Mutating a Minibinder Against a Plant Repeat Protein

The target is the pentacotripeptide-repeat region of a PRORP domain-containing protein from commelinids.

Target sequence: MEKAGQEVDVHTYGVLVRALCMEGNMKDARKLFHSMGEKGVKPSNVIYDMMIYGYGRERSSYKALKLIMEMRQKNLVPNSASYGLTIRVLCKDDKCQEAEALLDDMVRAGLQTSESICQALLDAKARLRGSTDVSFV

Starting binder sequence: QKKGPSFLIYIVYRRAGEPNPDYDELLALLEQIRQMYIEAGKKKKATLLLDLIKQIRKQIKKGPNAEVLQSLVLKFAKASSSVSDDD

The two are predicted to dock like this:
Amino acid sequence: MEKAGQEVDVHTYGVLVRALCMEGNMKDARKLFHSMGEKGVKPSNVIYDMMIYGYGRERSSYKALKLIMEMRQKNLVPNSASYGLTIRVLCKDDKCQEAEALLDDMVRAGLQTSESICQALLDAKARLRGSTDVSFV
Amino acid sequence: QKKGPSFLIYIVYRRAGEPNPDYDELLALLEQIRQMYIEAGKKKKATLLLDLIKQIRKQIKKGPNAEVLQSLVLKFAKASSSVSDDD
């Protein structure tokens, strides 16, 4: 019997990942997340959404975006909060093309967009155009 | 499900920048958004949107220009976001 107390299920990983993300300890959360893959334990939607939350809160917009894309490639759908946080952080970073692409994916996934997400994107577009206009004066 | 005004404004912005926009469809979307503001009692936003519609019609007749049309939509979006309407 090889059940030598090494069986760590997805629920146990979820508790640990959540705790690390809530602490802002994304270094250790990322290590734990990758160790799941090495041990053949597939991350659940909840674990992905926790990692996306952690990256979004530290303003690591491209890391959050990468996880959303990874979820979608695996036929998992992020929750609306994961999309919304990532889009808002991308907008704050003036990464409008990436934010637009992510909004399009959110719509393709059948999720409702919020007015605040759409307004954040419009505000970011207006900010960039205003900066360009000032340059020509 | 029903899409909100900000999402529809974003769609107008996107479609105005496409290579061969359907300008009648864009104007129809803008009228739809204006009716949404009227129904919600957002008179100042409805007035600003009517002004946008007039400017867009004028620009289309002069010769449509995607950059100008997108700029008009963004000016409306900025102005409408700062309006303290009956909401």

All structures and binding changes described here are computed predictions, not laboratory observations.

What is the impact of the mutation F7L on the starting binder's binding strength?

Result: Predicted binding strength decreases. F7, in the binder's first helix, rests against target C118, and the mutant cannot be placed reliably on the target. Leucine may fit this spot less well. Each mutant is built on the best binder so far, the working design, which here remains the starting sequence.

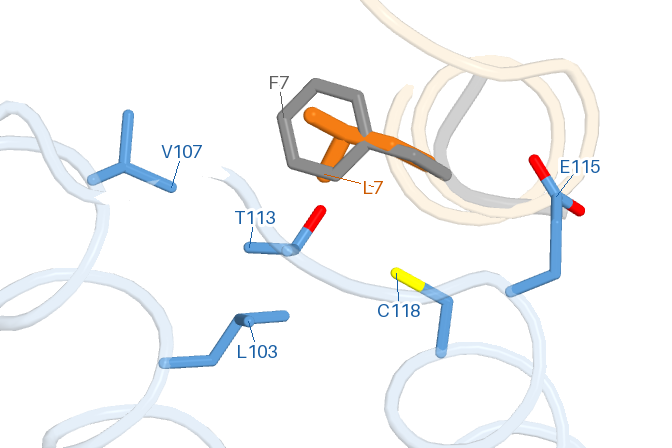
F7L near target L103, E115 and C118, with the old side chain gray, the new one orange and target residues blue. In every panel, a dashed line is a polar contact in that particular model; some don't hold up in repeat predictions, and the text doesn't count them.

Assume P5A and E67L are introduced. Is binding predicted to drop?

Result: Yes, it is predicted to drop. P5 in helix 1 only grazes target E115, as E67 in helix 4 does target R129. The mutant has no dependable bound structure, and such light contacts do not explain the loss.

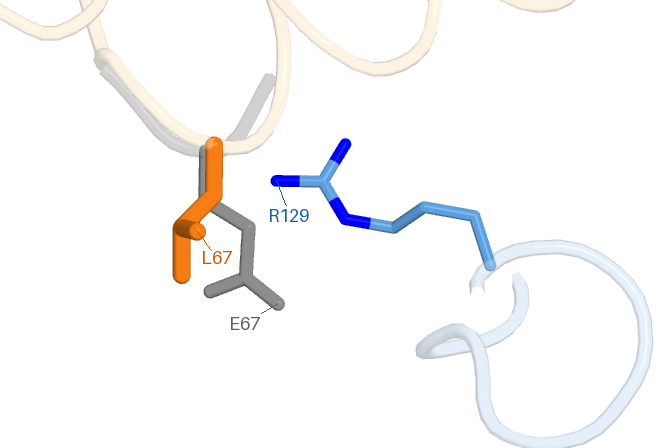
E67L beside target R129.

What happens to affinity when Y13F and R14N are introduced?

Result: Predicted affinity falls sharply. In helix 1, Y13 lies against target K125 and R14 forms a salt bridge with target D104. The mutant's placement is uncertain. Neutral asparagine cannot keep that bridge, a plausible cause, though both mutations may contribute.

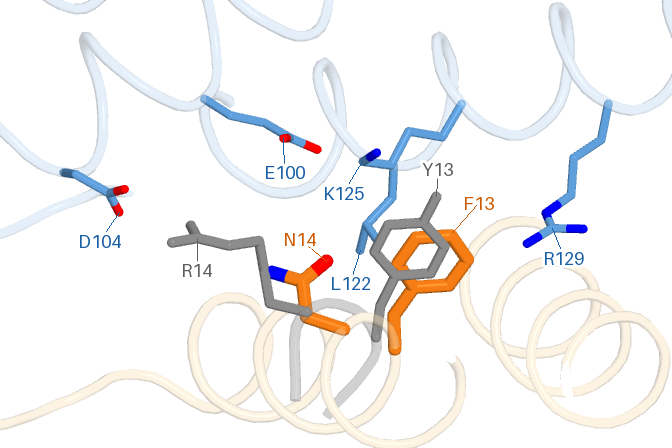
Y13F and R14N near target E100, D104 and K125.

How do S6A and S81K affect binding strength?

Result: Predicted binding strength increases, and both mutations enter the working design. In helix 1, A6 gives up serine's side-chain hydrogen bonds to target E115 and Q119 but keeps the backbone bond to E115. In helix 4, K81 still touches target Q119 and adds a salt bridge to D123, which may outweigh the lost bonds.

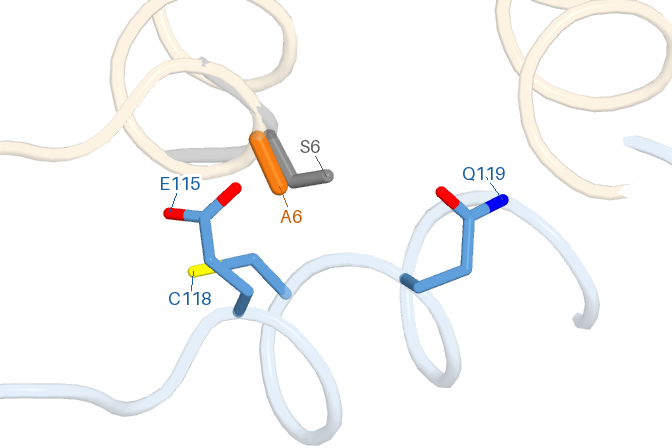
S6A near target E115, C118 and Q119.

Suppose E67Y is introduced. Is binding predicted to drop?

Result: No, it is predicted to rise, and E67Y is kept. Before the mutation, E67 has a salt bridge to target R129. Tyrosine trades it for packing and a backbone hydrogen bond with R129, and also touches and hydrogen-bonds to target D133. Binder S71 gains a bond to R129 as well. The broader contact seems worth more than the charge pair.

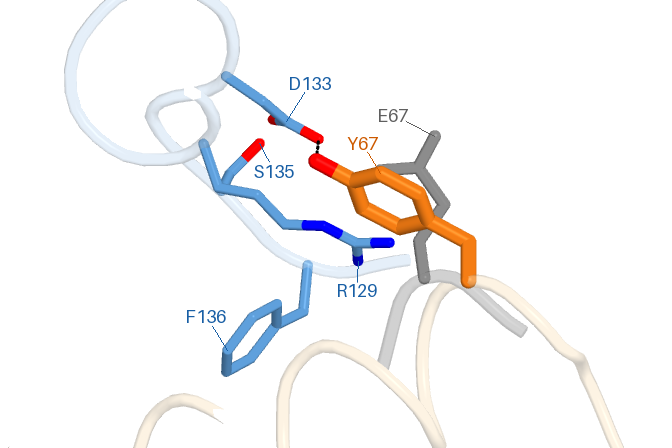
E67Y near target R129, D133 and F136.

What happens to affinity with P5S and L74I?

Result: Modelled affinity falls. S5 gains a backbone hydrogen bond to target E115, but I74 in helix 4 loses leucine's contact with target L122, retaining K125, A126 and R129. Isoleucine branches closer to the backbone and may fit less well, despite new contacts from binder Y13 and K78.

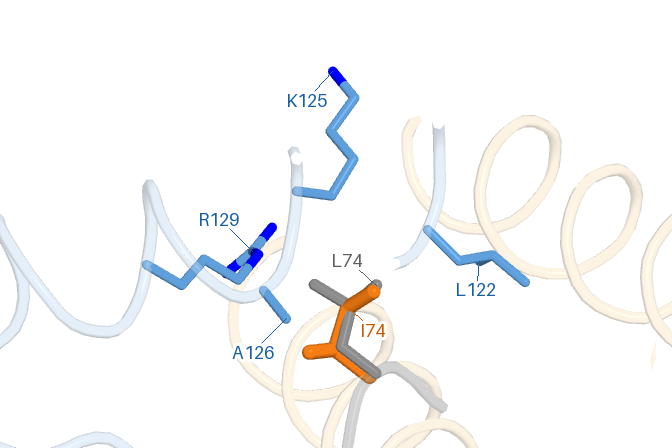
L74I among target L122, K125, A126 and R129.

What is the impact of P5R on binding strength?

Result: Computed binding strength decreases. R5 makes a backbone hydrogen bond to target E115 but no salt bridge, while binder G4 and F7 lose their backbone bonds to it. Proline may help shape the start of the helix around this glutamate.

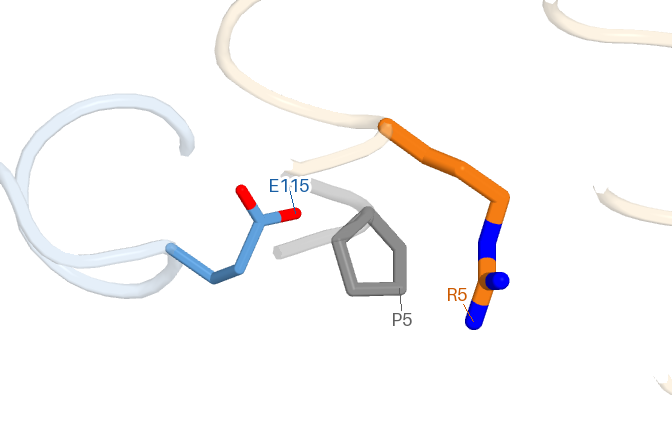
P5R beside target E115.

Assume Y67K and S71D are introduced. Is binding expected to drop?

Result: Yes, it is expected to drop. In helix 4, D71 forms a salt bridge to target R129, but K67 loses tyrosine's packing and brings a positive charge close to that same arginine. Repulsion may contribute, along with the loss of the backbone bonds from binder G4 and F7 to target E115.

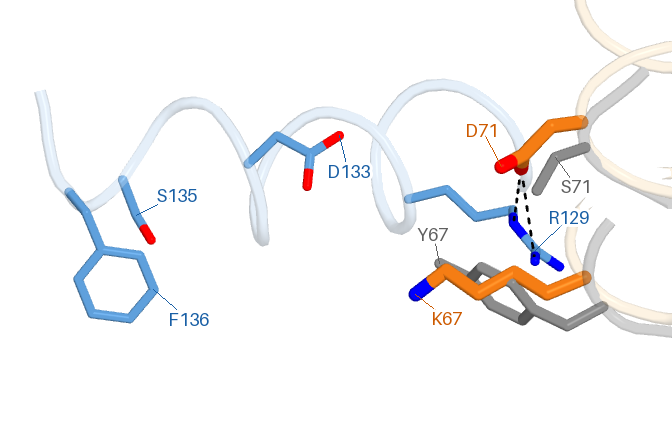
Y67K and S71D near target R129, D133 and F136.

What happens to affinity when S71D is paired with Y13F instead?

Result: Predicted affinity holds steady, and neither mutation is kept. F13 still lies against target K125, suggesting that the hydroxyl is dispensable. D71 loses serine's contacts with target R129 and F136 and sits near the negative D133, yet the pair shows no clear cost.

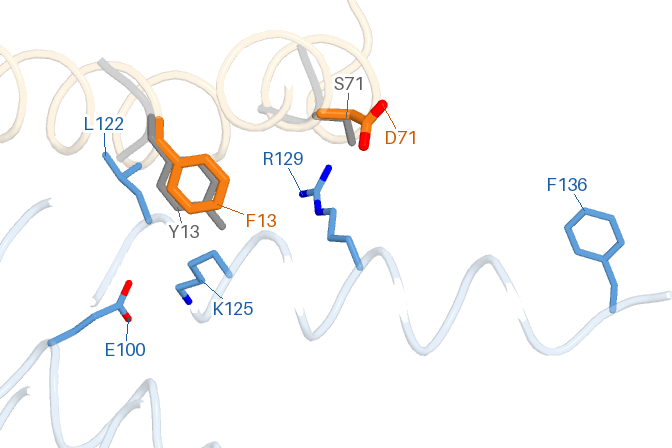
Y13F and S71D near target K125, R129 and F136.

How do G4N and F7S affect binding strength?

Result: Predicted binding strength decreases. N4, in the loop before helix 1, touches target E115, but binder positions 4, 6 and 7 all lose their backbone bonds to it. The small S7 only brushes target T113 and C118. Together, the mutations appear to loosen this end of the helix.

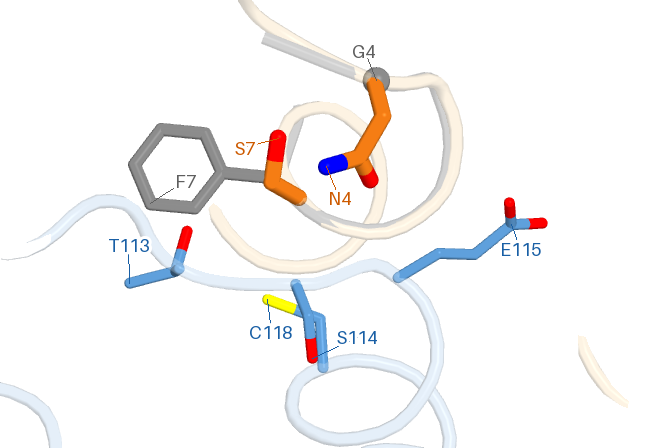
G4N and F7S near target T113, E115 and C118.

Suppose Y67R and V68K are introduced. Is binding predicted to drop?

Result: Yes, it is predicted to drop. R67 keeps the backbone bond to target R129 but loses the ring's contacts and puts like charges together, probably at a cost. K68, replacing a valine with no lasting contact, offers only a glancing touch on target F136.

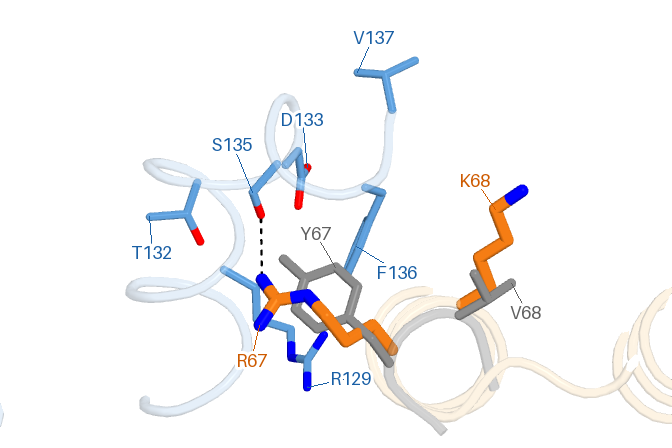
Y67R and V68K near target R129, D133 and F136.

What happens to affinity with A6D and L74Q?

Result: Computed affinity falls steeply. D6 puts a negative charge beside target E115, which loses its backbone bonds with binder G4 and F7. Polar Q74 only skims the patch around target L122 and A126 that leucine covers. Either mutation could account for the loss.

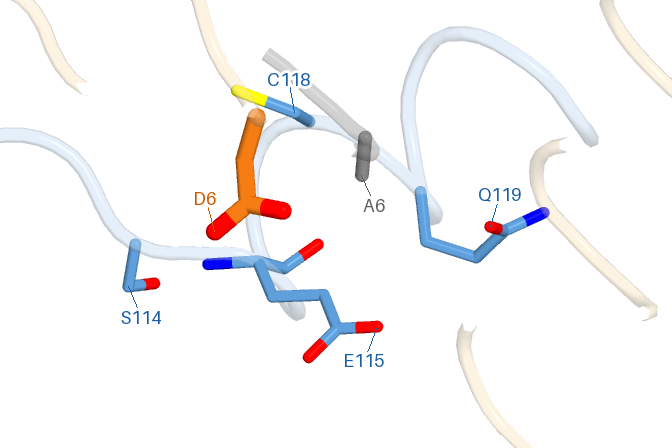
A6D near target E115, C118 and Q119.

What is the impact of A6I and Y10A on binding strength?

Result: Predicted binding strength is essentially unaffected, and the working design stays. In helix 1, A10 loses tyrosine's contacts with target E100, L103 and L121, keeping only L122. The larger I6 reaches target C118 and Q119, so gains there and elsewhere may mask a loss.

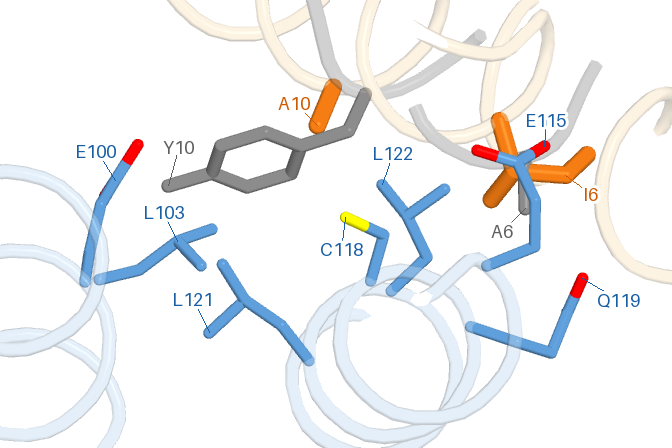
A6I and Y10A near target E100, L103, C118 and L122.

Assume P5I and S71Y are introduced. Is binding expected to drop?

Result: Yes, it is expected to drop a long way. I5 adds a backbone bond to target E115, but Y71 loses serine's hydrogen bond to target R129 and its contact with F136. Binder A77 and K81 also lose packing, hinting that the bulky ring displaces helix 4, though losing the proline may matter too.

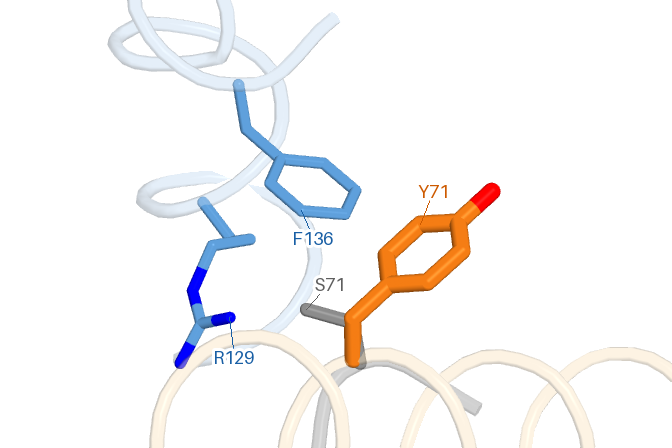
S71Y near target R129 and F136.

What happens to affinity when F7Q and A77S are introduced?

Result: Predicted affinity rises, and both mutations join the working design. Q7 preserves the contact with target C118 and the backbone bond to E115, while adding hydrogen bonds to the backbone and side chain of T113. In helix 4, S77 exchanges contact with target L122 for a hydrogen bond to Q119. Both polar groups find partners, so either may drive the gain.

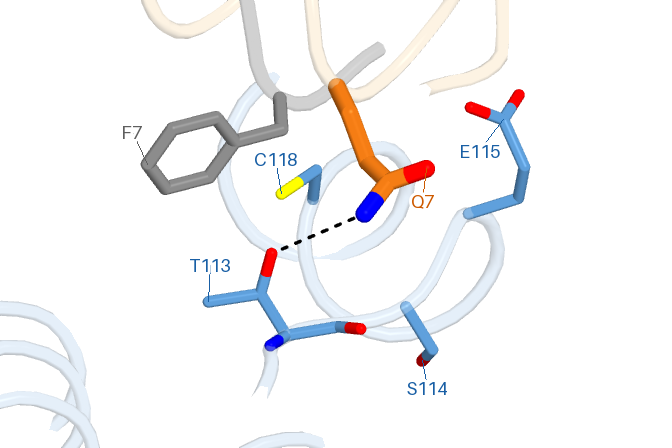
F7Q near target T113, S114, E115 and C118.

How do Y67K and K78V affect binding strength?

Result: Modelled binding strength is about unchanged, and neither is kept. K67 makes no lasting contact, and V78, further along helix 4, trades lysine's contact with target T132 for a light touch on A126. The lost contacts do not explain the tie, although this time K67 avoids crowding the charge of target R129.

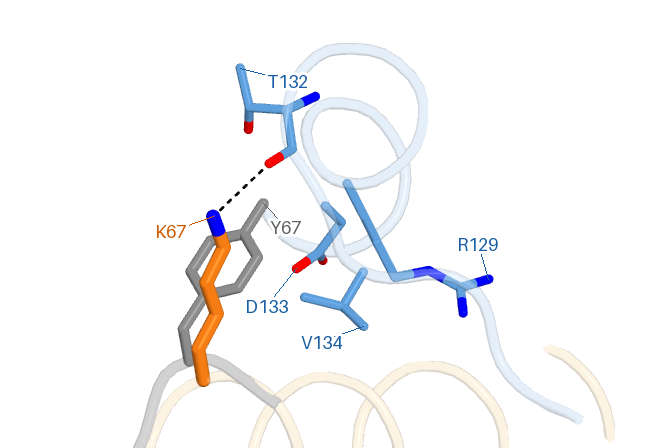
Y67K near target R129, T132 and D133.

Suppose D51W is introduced. Is binding predicted to drop?

Result: No, it is predicted to stay level, and the mutation is set aside. Position 51 lies in binder helix 3, where neither side chain steadily touches the target, which likely explains the tolerance.

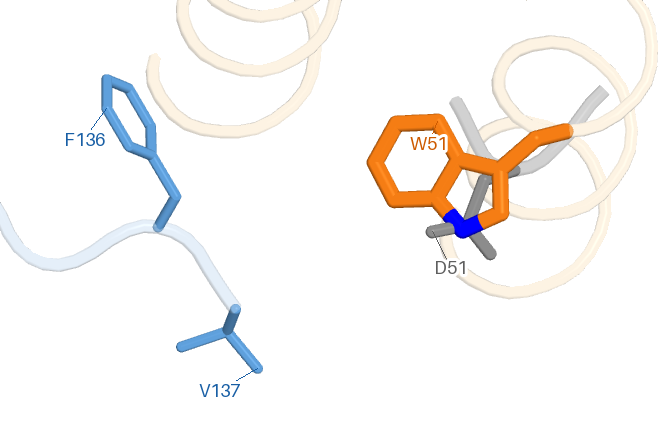
D51W with target F136 and V137.

What happens to affinity when R14H and L74K are introduced?

Result: Predicted affinity falls sharply, and the mutant cannot be positioned with any certainty. R14 now forms salt bridges to both target E100 and D104, which the shorter, mostly neutral histidine is unlikely to match. K74 would bring a positive charge to the spot where leucine nestles against target L122, K125, A126 and R129, two of them positive themselves. Both mutations may contribute.

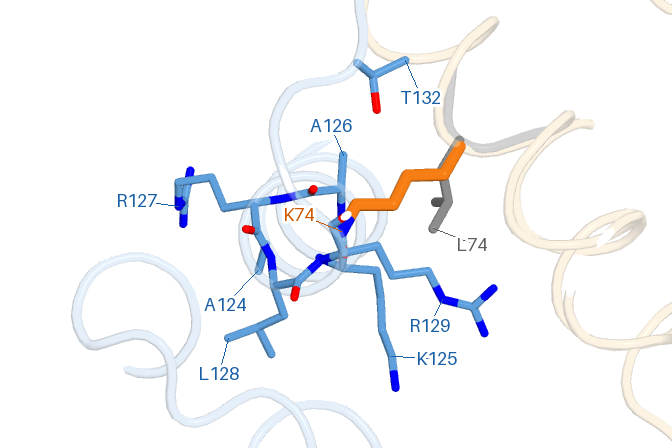
L74K, overlaid on the working design's pose, near target K125, A126 and R129.

What is the impact of Y13I and L48I on binding strength?

Result: Computed binding strength is about the same, and neither is kept. I13 still rests on target K125, so a ring seems unnecessary, and position 48 in helix 3 stays out of the interface. Binder S77 and K81 lose contacts with target Q119 without evident cost.

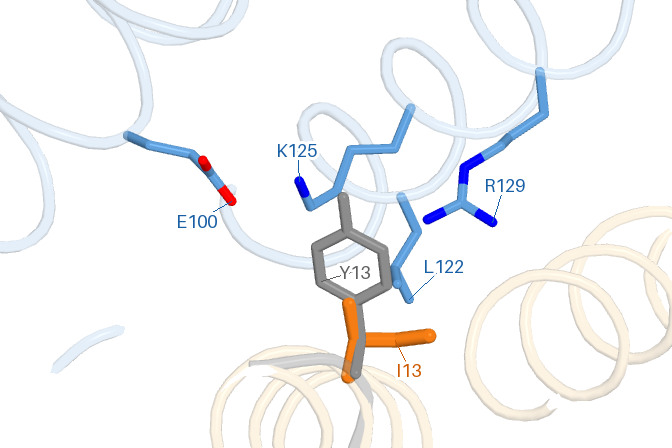
Y13I near target E100, L122, K125 and R129.

The best design overall carries S6A, F7Q, E67Y, A77S and S81K. It is predicted to bind far better than the starting binder, and its interface is modelled with confidence.

Final binder sequence: QKKGPAQLIYIVYRRAGEPNPDYDELLALLEQIRQMYIEAGKKKKATLLLDLIKQIRKQIKKGPNAYVLQSLVLKFSKASKSVSDDD

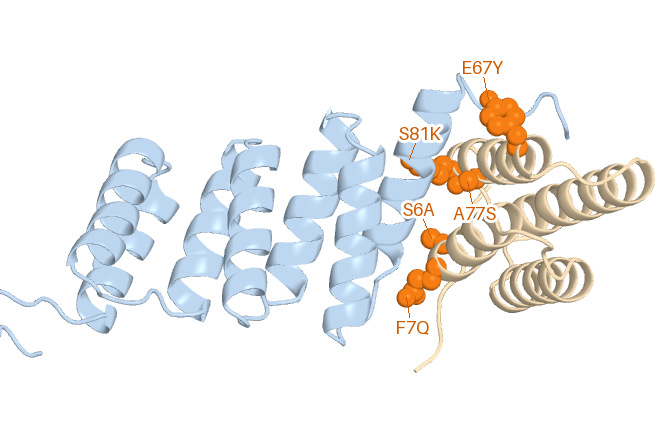
The final complex, with the target pale blue, the binder pale orange and the side chains that differ from the start as orange spheres.

The predictions favor a binder that holds this target with helices 1 and 4. At the start of helix 1, they favor keeping G4 and P5, the backbone bonds to target E115, an uncharged residue at 6 and a glutamine at 7 that reaches target T113. Further along, I9 and Y10 cover target L122, position 13 accepts aromatic or aliphatic side chains, and arginine at 14 suits target E100 and D104.

On helix 4, they favor tyrosine at 67 and a small polar residue at 71 beside target R129, leucine at 74 against target L122 and A126, serine at 77 for target Q119, and lysine at 81 for target D123. They disfavor like charges close to target E115 or R129, a bulky ring at 71, a polar or charged residue at 74, and the loss of binder R14. Most of these preferences come from paired mutations, so each position's share remains an inference.